Q: Which surface does this antibody Fv cover? The target is the ribonuclease E inhibitor RraB from Alteromonadaceae, possibly just one domain of it.

Target sequence: MIENKLRCLSNSGFDLSGQRRIEFEFYMTTKVSLDKLFSKLNVQDGSAQLIRRKLKSGGYSLRVRCQVYCNSKHIGEWLSFYTIVGRECNAILENWRFVVRT

Starting Fv: VH: EVQLVESGGGLVQPGGSLRLSCAASGFTGYILSTHWVRQAPGKGLEWVASIFTVTGNTYYADSVKGRFTISADTSKNTAYLQMNSLRAEDTAVYYCARVLFYRGAPIMAYWGQGTLVTVSS VL: DIQMTQSPSSLSASVGDRVTITCRASQSIYNVLAWYQQKPGKAPKLLIYSASTLQSGVPSRFSGSRSGTDFTLTISSLQPEDFATYYCQQDYSTYDTFGQGTKVEIK

Predicted complex (target, then binder):
Amino acid sequence: MIENKLRCLSNSGFDLSGQRRIEFEFYMTTKVSLDKLFSKLNVQDGSAQLIRRKLKSGGYSLRVRCQVYCNSKHIGEWLSFYTIVGRECNAILENWRFVVRT
Amino acid sequence: EVQLVESGGGLVQPGGSLRLSCAASGFTGYILSTHWVRQAPGKGLEWVASIFTVTGNTYYADSVKGRFTISADTSKNTAYLQMNSLRAEDTAVYYCARVLFYRGAPIMAYWGQGTLVTVSS
Amino acid sequence: DIQMTQSPSSLSASVGDRVTITCRASQSIYNVLAWYQQKPGKAPKLLIYSASTLQSGVPSRFSGSRSGTDFTLTISSLQPEDFATYYCQQDYSTYDTFGQGTKVEIK
Repeated sequence: MIENKLRCLSNSGFDLSGQRRIEFEFYMTTKVSLDKLFSKLNVQDGSAQLIRRKLKSGGYSLRVRCQVYCNSKHIGEWLSFYTIVGRECNAILENWRFVVRT
Repeated sequence: EVQLVESGGGLVQPGGSLRLSCAASGFTGYILSTHWVRQAPGKGLEWVASIFTVTGNTYYADSVKGRFTISADTSKNTAYLQMNSLRAEDTAVYYCARVLFYRGAPIMAYWGQGTLVTVSS
Repeated sequence: DIQMTQSPSSLSASVGDRVTITCRASQSIYNVLAWYQQKPGKAPKLLIYSASTLQSGVPSRFSGSRSGTDFTLTISSLQPEDFATYYCQQDYSTYDTFGQGTKVEIK
């Protein structure tokens, strides 16, 4: 769960204070889905960094980088939002991670 | 039009039980969670419980933990608060409210009109 | 647990006055604070979220500010319809906490 991951990171010295940059990674099979999701996310949070990629395996990836307060409530809220918007666009939220460099 | 309608309030004796319902209609957008907030007569607002839509995670105020259970039925667009072992201090108007994702922030912008629970011998 | 200490508990003011209500958080909540207005017999109405952002449809005479753990709601020119009780709320932690409320009465 989110709380366990945060506890482990904090115990190993990762700084969770304030907002941290988190990357949410989507997968979809069609460009139509990619373009729809890109458009929706750009409207919803214009400050988020959106990185589109066509995959060699046949499909598309969209990575979304945004600033998130690092507790289980706020990360859970962002996961909920991205899960819902992904489903609307036939995209799967596959992963999320802290952006520790750059 | 967005509406939240609470029901199930009433008079109950101490130690009794009630189940509150919060029926939602007309919502568009990204609903993140549903909450119960209560207000005793002449007093301020007190958060009671939360349920998150996607994860199903639940959270409770210490004053109700172990006695109250929040749940949701997505097919009926309805949240519930099961209240057991009721005490006089649980007497309040119970509001349901929804948190939506709006312009990069979660906001608790939608509230029902409340349902009165009276716990009295 | 994060406690929100709201002051004053009540105040009286005239139409046109500038009104200031404060909340102090017992620990950092960053800007994750909302202000609500509640009229008798009605549900709370969201005025401000993220400490300083006006909710849609809220008159511009309402404003919010933050200095560390101190938060302020200001009504720049009080109107008769602003007679109500005002609450702050921290929504940073899983245990939402409201301030005790400030009742604003028109003289």

A: Mainly a helical face running from Lys73 to Glu88, along with nearby Gln44, Tyr69 and Gly18. Target residues carry no prefix, while H: and L: mark the heavy and light chains, each numbered sequentially. Every structure and binding effect here is a model's prediction, not an experimental finding. Each variant is built on and compared with the baseline, the best design so far.

Q: What happens with H:arginine 103 to glutamine, L:tyrosine 30 to glycine and L:threonine 94 to aspartate?

A: Computed binding goes down. L:Tyr30 packs against Gly18 and Tyr69 and hydrogen-bonds to the Gly18 backbone, whereas glycine only grazes Tyr69. L:Asp94 largely loses threonine's contact with Lys73, and H:103 is marginal either way. The pose shifts too, so no single substitution can be blamed.

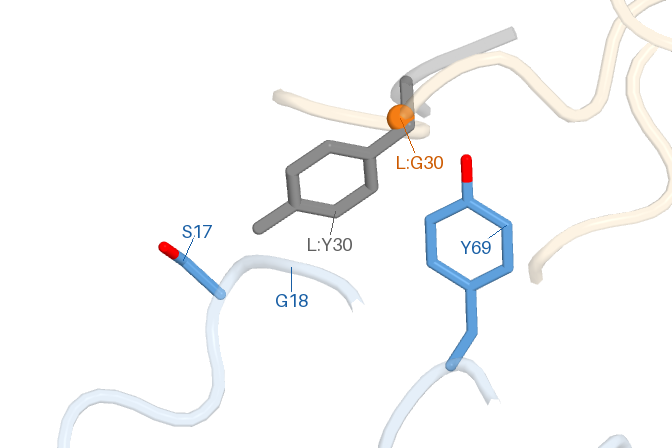
L:tyrosine 30 to glycine near Ser17, Gly18 and Tyr69, with the old side chain gray, the new one orange and target residues blue. These views use one predicted model apiece and draw its polar contacts as dashes; the text counts only contacts that most of the models share.

Q: And H:tyrosine 59 to phenylalanine?

A: Predicted affinity is about the same, and the baseline stays. The tyrosine only brushes Ser72 and phenylalanine makes no lasting contact, so the hydroxyl seems to contribute little at this stage.

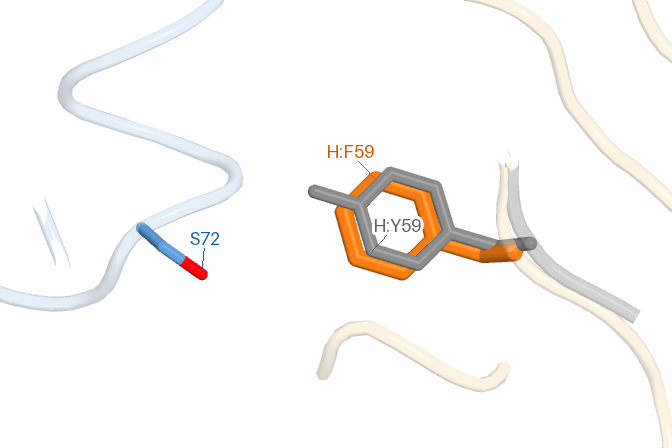
H:tyrosine 59 to phenylalanine beside Ser72.

Q: How does H:tyrosine 30 to leucine fare?

A: It ranks far lower, and the model cannot place the antibody reliably. In CDR-H1, H:Tyr30 lies against Gln44, Phe81, Ile84, Val85 and Glu88, and hydrogen-bonds to Glu88. Leucine is hydrophobic too, but lacks the broad ring and polar tip that this patch seems to favor.

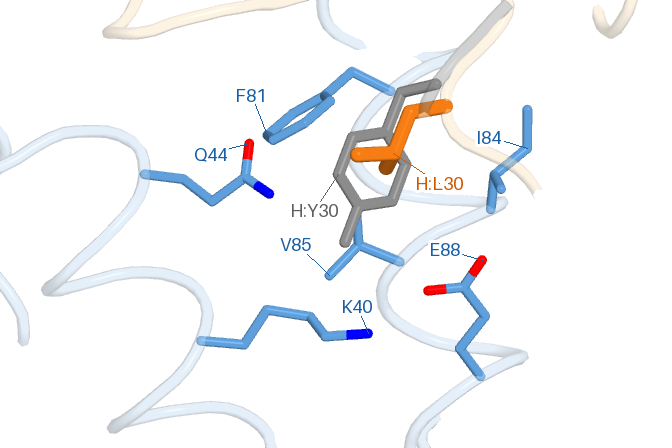
H:tyrosine 30 to leucine among Gln44, Phe81, Ile84, Val85 and Glu88.

Q: What about H:glycine 104 to methionine, H:proline 106 to tyrosine and L:tyrosine 30 to methionine?

A: Together they are predicted to weaken binding greatly, leaving no dependable pose. In the baseline, H:Gly104 skims Gln44 and Trp78, and H:Pro106 rests on Glu77. Larger side chains may crowd or reshape CDR-H3, though losing the L:Tyr30 contacts could matter as much.

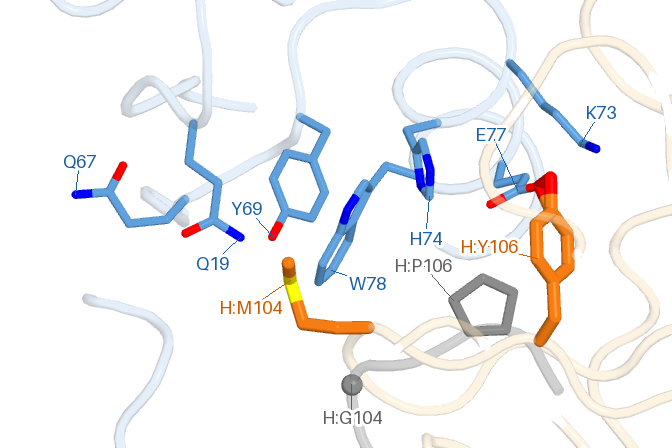
H:glycine 104 to methionine and H:proline 106 to tyrosine, with Tyr69, Lys73, His74, Glu77 and Trp78.

Q: And H:tyrosine 30 to arginine?

A: Predicted affinity is much lower, and the binding mode is uncertain. Arginine could in principle pair with Glu88, but its flexible, charged side chain is probably a poor replacement for a ring over Phe81, Ile84 and Val85.

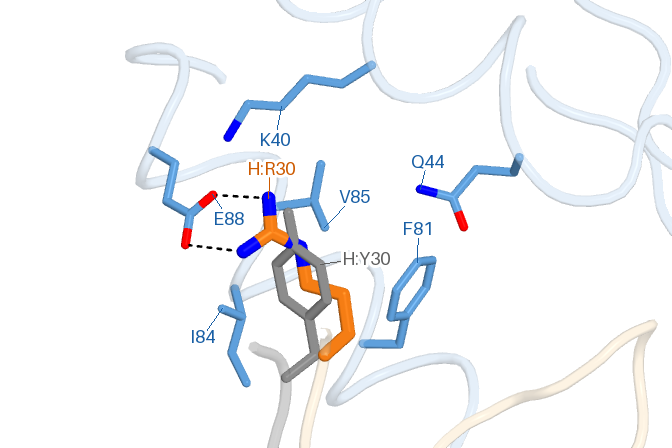
H:tyrosine 30 to arginine among Gln44, Phe81, Ile84, Val85 and Glu88.

Q: What comes of L:tyrosine 30 to threonine with L:threonine 94 to aspartate?

A: Computed binding goes down sharply, with no trustworthy pose. Threonine is probably too short to span Gly18 and Tyr69, and a negative charge near Lys73 does not rescue the pair. The two effects cannot be separated.

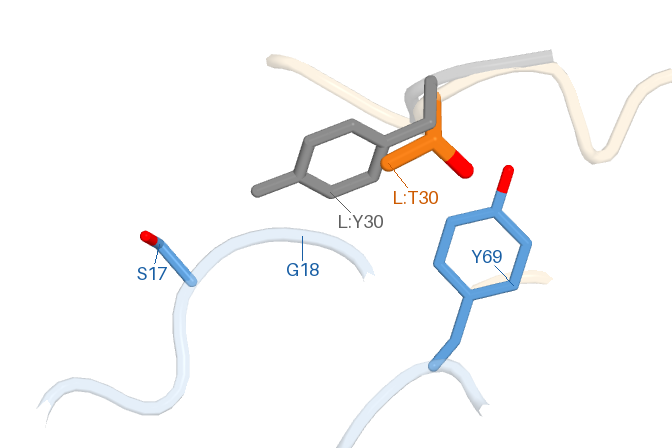
L:tyrosine 30 to threonine, laid onto the baseline pose near Ser17, Gly18 and Tyr69.

Q: How about L:aspartate 91 to serine with L:serine 93 to glutamine?

A: This variant ranks higher and becomes the baseline. L:Asp91 forms a salt bridge with Lys73 but also sits near the like charge of Glu77. Serine gives up the bridge, removes that likely repulsion, and has backbone hydrogen bonds to His74 as well as Lys73. L:Gln93 adds a backbone bond to Lys73, which the old serine hardly reaches, while L:Val32 loses contact with His74. Either substitution, or both, may supply the gain.

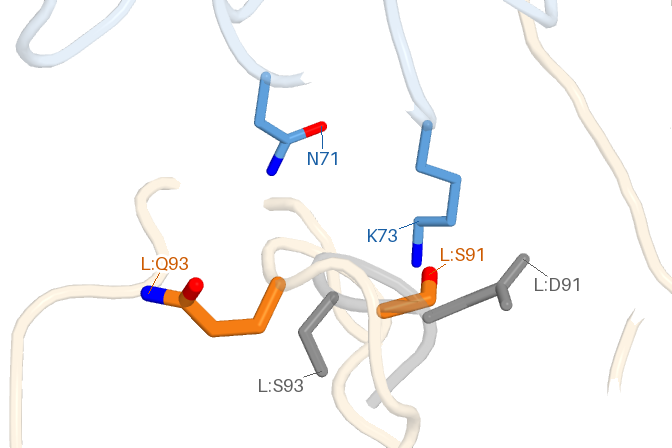
L:aspartate 91 to serine and L:serine 93 to glutamine beside Asn71 and Lys73.

Q: What does H:phenylalanine 101 to alanine do?

A: It is predicted to weaken binding. The CDR-H3 ring packs against Trp78 and Phe81, while alanine reaches only Phe81. Gln44 also loses its packing with H:Tyr30 and its backbone bond with H:Gly104, and the bond from L:Asn31 to Tyr69 disappears. Bulk here seems to support neighboring contacts.

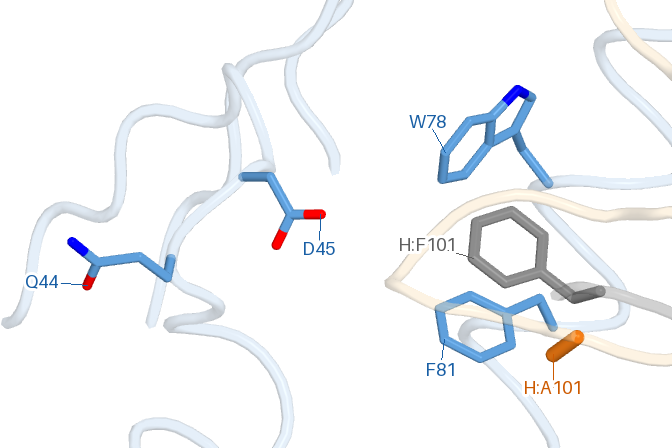
H:phenylalanine 101 to alanine near Gln44, Asp45, Trp78 and Phe81.

Q: And H:leucine 32 to arginine?

A: It is far inferior by the score, and no convincing complex emerges. H:Leu32 sits against Glu77, Ser80 and Phe81. Despite the nearby acid, this spot probably suits a compact nonpolar side chain better than a long charged one.

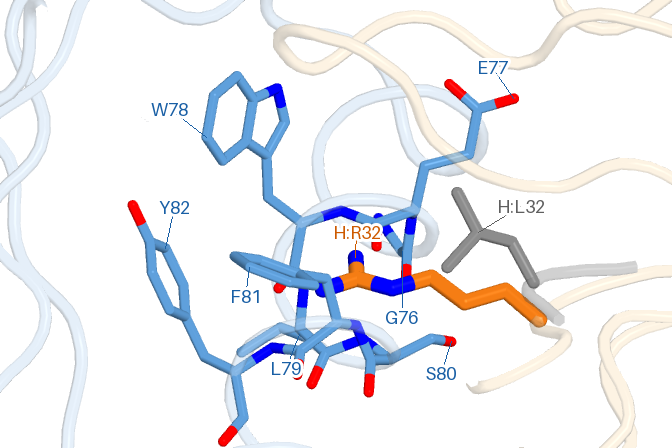
H:leucine 32 to arginine, laid onto the baseline pose near Glu77, Ser80 and Phe81.

Q: What about L:threonine 94 to tyrosine with L:aspartate 96 to leucine?

A: Predicted affinity is far lower, with no reliable placement. Both original residues meet Lys73, L:Thr94 by packing and L:Asp96 through a salt bridge. Leucine may leave the lysine without a charge partner, and tyrosine may crowd it.

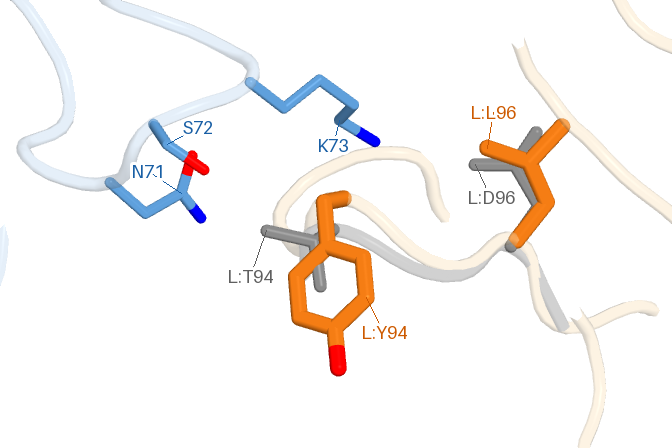
L:threonine 94 to tyrosine and L:aspartate 96 to leucine, laid onto the baseline pose near Asn71, Ser72 and Lys73.

Q: And H:proline 106 to asparagine with L:serine 91 to proline?

A: Computed binding goes down steeply, and the pose is unresolved. H:Pro106 rests on Glu77, and the L:Ser91 backbone bonds to Lys73 and His74. Proline restricts backbone shape, so removing one and adding another could distort both CDR3 loops.

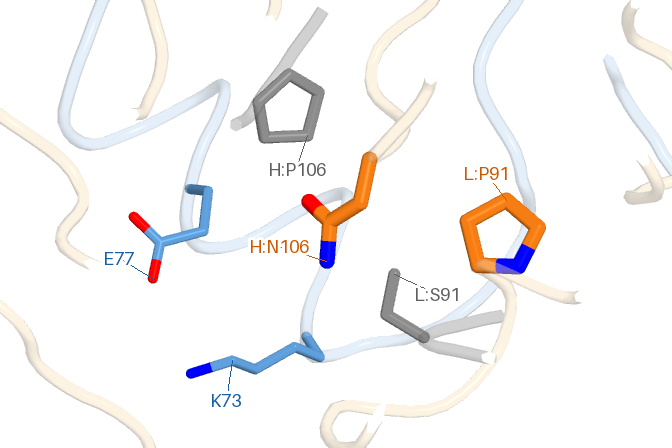
L:serine 91 to proline and H:proline 106 to asparagine near Lys73 and Glu77.

Q: How do H:phenylalanine 101 to isoleucine, L:tyrosine 30 to aspartate and L:tyrosine 92 to arginine fare?

A: The combination ranks lower. H:Ile101 still meets Trp78 and Phe81, and L:Arg92 keeps the Tyr69 packing and the backbone bonds to Asn71 and His74. L:Asp30 retains Tyr69 but loses Gly18, while H:Tyr59 gains a bond to the Lys73 backbone. Gly18 is the visible loss, though replacing three aromatic rings may also thin the packing.

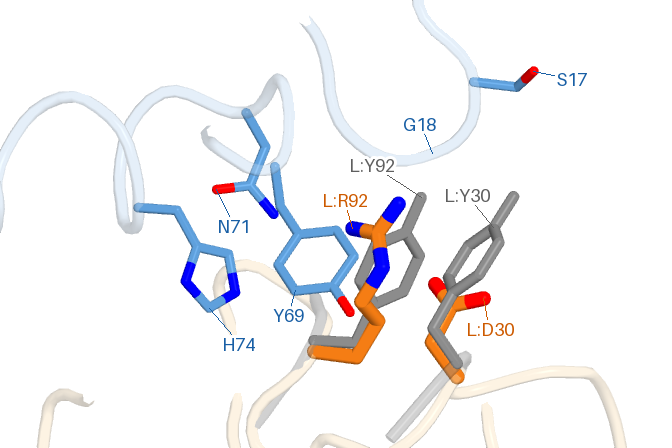
L:tyrosine 92 to arginine and L:tyrosine 30 to aspartate near Gly18, Tyr69, Asn71 and His74.

Q: What of H:tyrosine 59 to phenylalanine with L:tyrosine 92 to methionine?

A: The pair is inferior by the score. In this baseline H:Tyr59 hydrogen-bonds to Ser72, which phenylalanine cannot do. L:Met92 keeps tyrosine's contacts with Tyr69, Asn71 and His74. Since the heavy-chain substitution alone is neutral in the starting design, either that bond now matters or methionine packs less well.

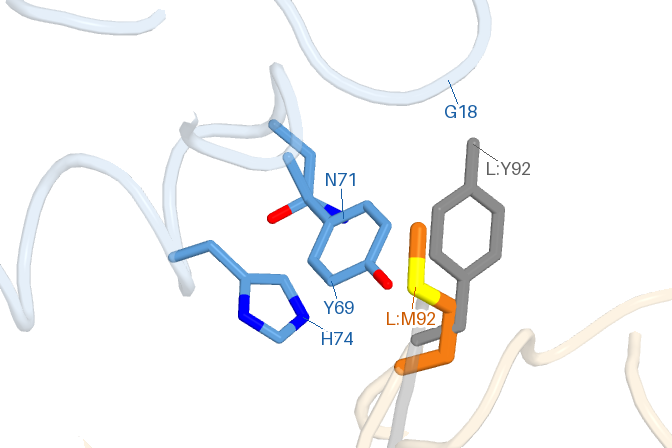
L:tyrosine 92 to methionine near Gly18, Tyr69, Asn71 and His74.

Q: What happens with H:threonine 55 to arginine, H:phenylalanine 101 to tryptophan and L:threonine 94 to asparagine?

A: Computed binding goes up, and all three enter the baseline. H:Arg55 packs on Ile2, which threonine only grazes. H:Trp101 keeps Trp78 and Phe81, reaches Asp45 and hydrogen-bonds to the Gln44 backbone, plausibly through its ring NH. L:Asn94 goes beyond threonine's packing, bonding to Ser72 and the Lys73 backbone. H:Pro106 also gains Trp78, and L:Val32 regains His74. The credit belongs to the set.

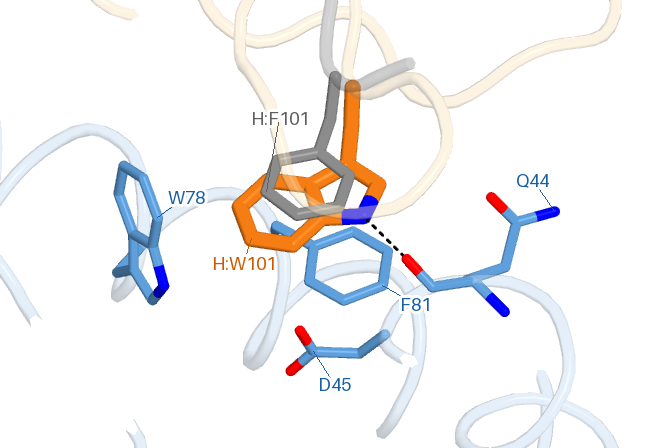
H:phenylalanine 101 to tryptophan near Gln44, Asp45, Trp78 and Phe81.

Q: And H:phenylalanine 52 to asparagine?

A: It is predicted to strengthen binding and is carried forward. The CDR-H2 ring lies on Lys73, Gly76 and Glu77, whereas asparagine hydrogen-bonds to Ser80 and the Gly76 backbone. A small amide seems better matched to this polar stretch. H:Arg55 now also reaches Leu79, and H:Tyr59 packs on Lys73 and bonds to its backbone, although L:Val32 leaves His74 again.

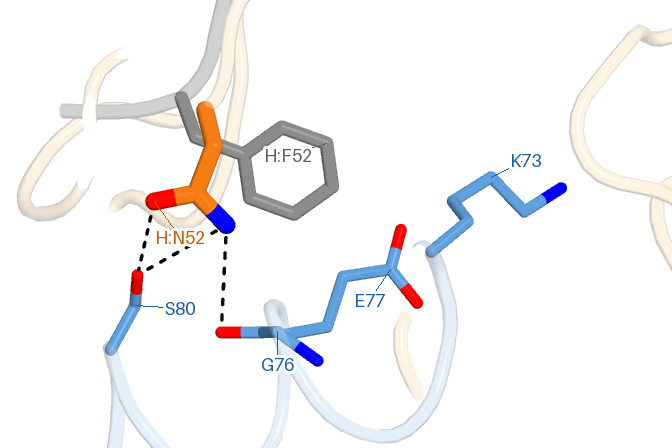
H:phenylalanine 52 to asparagine near Lys73, Gly76, Glu77 and Ser80.

Q: How about H:leucine 32 to tyrosine with H:valine 54 to glutamine?

A: This variant ranks much lower. H:Tyr32 keeps Glu77 and Ser80 but loses Phe81, and H:Gln54 keeps Ser80 but loses Thr83 and Ile84. H:Tyr30 parts from Gln44, and H:Trp101 loses its Gln44 bond and Asp45 packing. The larger, more polar side chains may keep the heavy chain from settling on the helix.

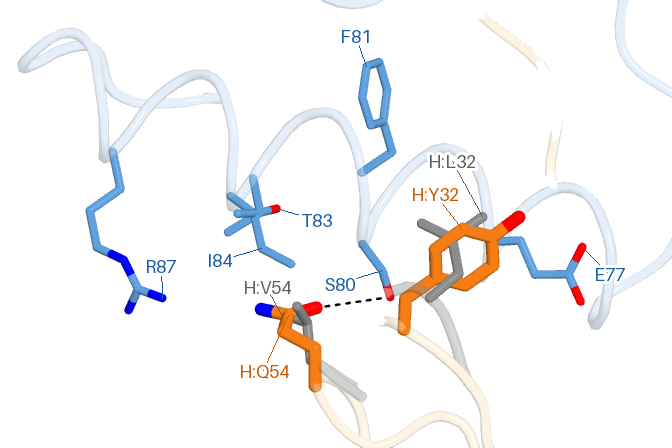
H:valine 54 to glutamine and H:leucine 32 to tyrosine near Glu77, Ser80, Phe81, Thr83 and Ile84.

Q: And H:tyrosine 30 to asparagine with H:leucine 32 to valine?

A: Predicted affinity is lower. H:Val32 keeps all of leucine's partners, but H:Asn30 retains only Phe81, making it the likelier cause. H:Trp101 loses its Gln44 bond and Asp45 packing, and H:Pro106 leaves Trp78. New contacts from H:Ser33 and H:Trp101 to Glu77, and from the H:Val54 backbone to Ser80, evidently do not compensate.

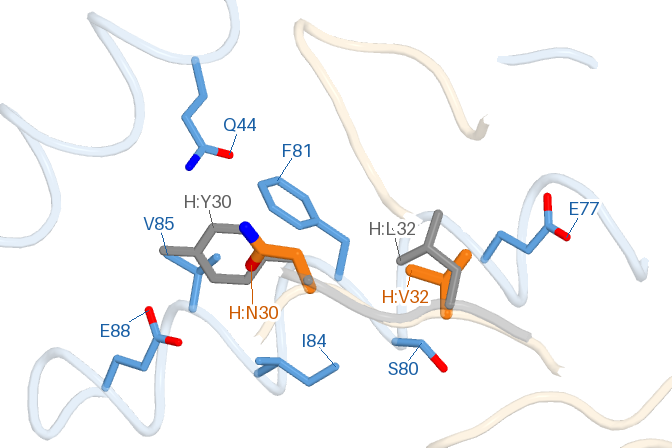
H:tyrosine 30 to asparagine and H:leucine 32 to valine near Gln44, Glu77, Phe81, Ile84 and Glu88.

Q: What about H:valine 54 to glutamine, H:valine 99 to arginine and L:asparagine 94 to leucine?

A: They are predicted to weaken binding greatly. H:Gln54 keeps Ser80 and Ile84 but loses Thr83. H:Arg99 forms a salt bridge with Glu77, which valine scarcely touches, but brings positive charge close to Lys73. L:Leu94 still packs on Asn71 and Lys73 without asparagine's hydrogen bonds, and H:Tyr59 loses its bond to the Lys73 backbone. Any of these could contribute.

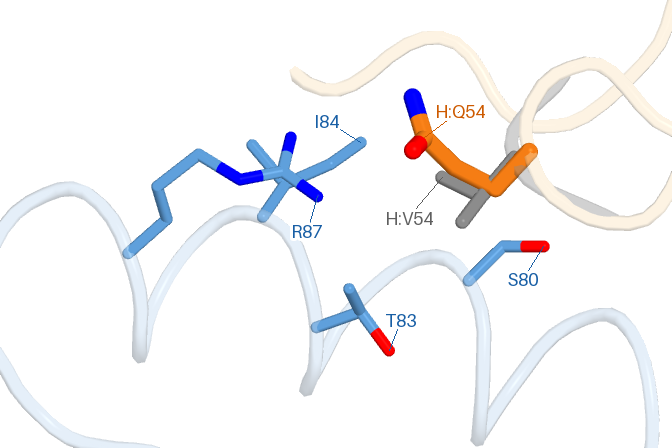
H:valine 54 to glutamine near Ser80, Thr83, Ile84 and Arg87.

Q: Which design is best overall?

A: The baseline carrying H:Asn52, H:Arg55, H:Trp101, L:Ser91, L:Gln93 and L:Asn94. It ranks far higher than the start, and its interface is predicted with confidence.

Final Fv: VH: EVQLVESGGGLVQPGGSLRLSCAASGFTGYILSTHWVRQAPGKGLEWVASINTVRGNTYYADSVKGRFTISADTSKNTAYLQMNSLRAEDTAVYYCARVLWYRGAPIMAYWGQGTLVTVSS VL: DIQMTQSPSSLSASVGDRVTITCRASQSIYNVLAWYQQKPGKAPKLLIYSASTLQSGVPSRFSGSRSGTDFTLTISSLQPEDFATYYCQQSYQNYDTFGQGTKVEIK

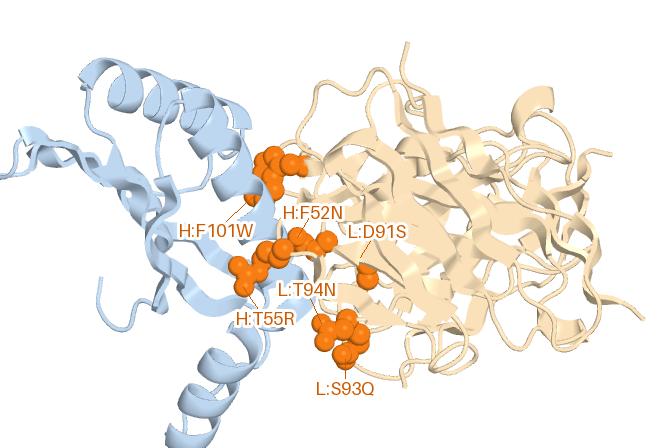
The final complex, with the target pale blue, the binder pale orange and side chains that differ from the start as orange spheres.

Q: What does this target want from a binder?

A: On the hydrophobic face from Trp78 to Val85, the predictions favor tyrosine at H:30, which also bonds to Glu88, and a large aromatic at H:101, with tryptophan reaching Gln44. Between them and along the helix, compact nonpolar residues suit H:32 and H:54. Tyrosines at L:30 and L:92 cover Tyr69, and H:Arg55 extends to Ile2 and Leu79.

From Asn71 to Ser80, they favor neutral hydrogen-bonding residues, namely H:Asn52, H:Tyr59, L:Asn94 and the CDR-L3 backbone around L:Ser91 and L:Gln93, with L:Asp96 pairing with Lys73. Only some of these are tested individually.

They disfavor replacing H:Tyr30, cutting H:101 down to alanine and putting long or bulky residues at H:32. Combined substitutions also suggest avoiding changes to H:Gly104 and H:Pro106, proline at L:91, and charges between Lys73 and Glu77, where attracting one can mean repelling the other.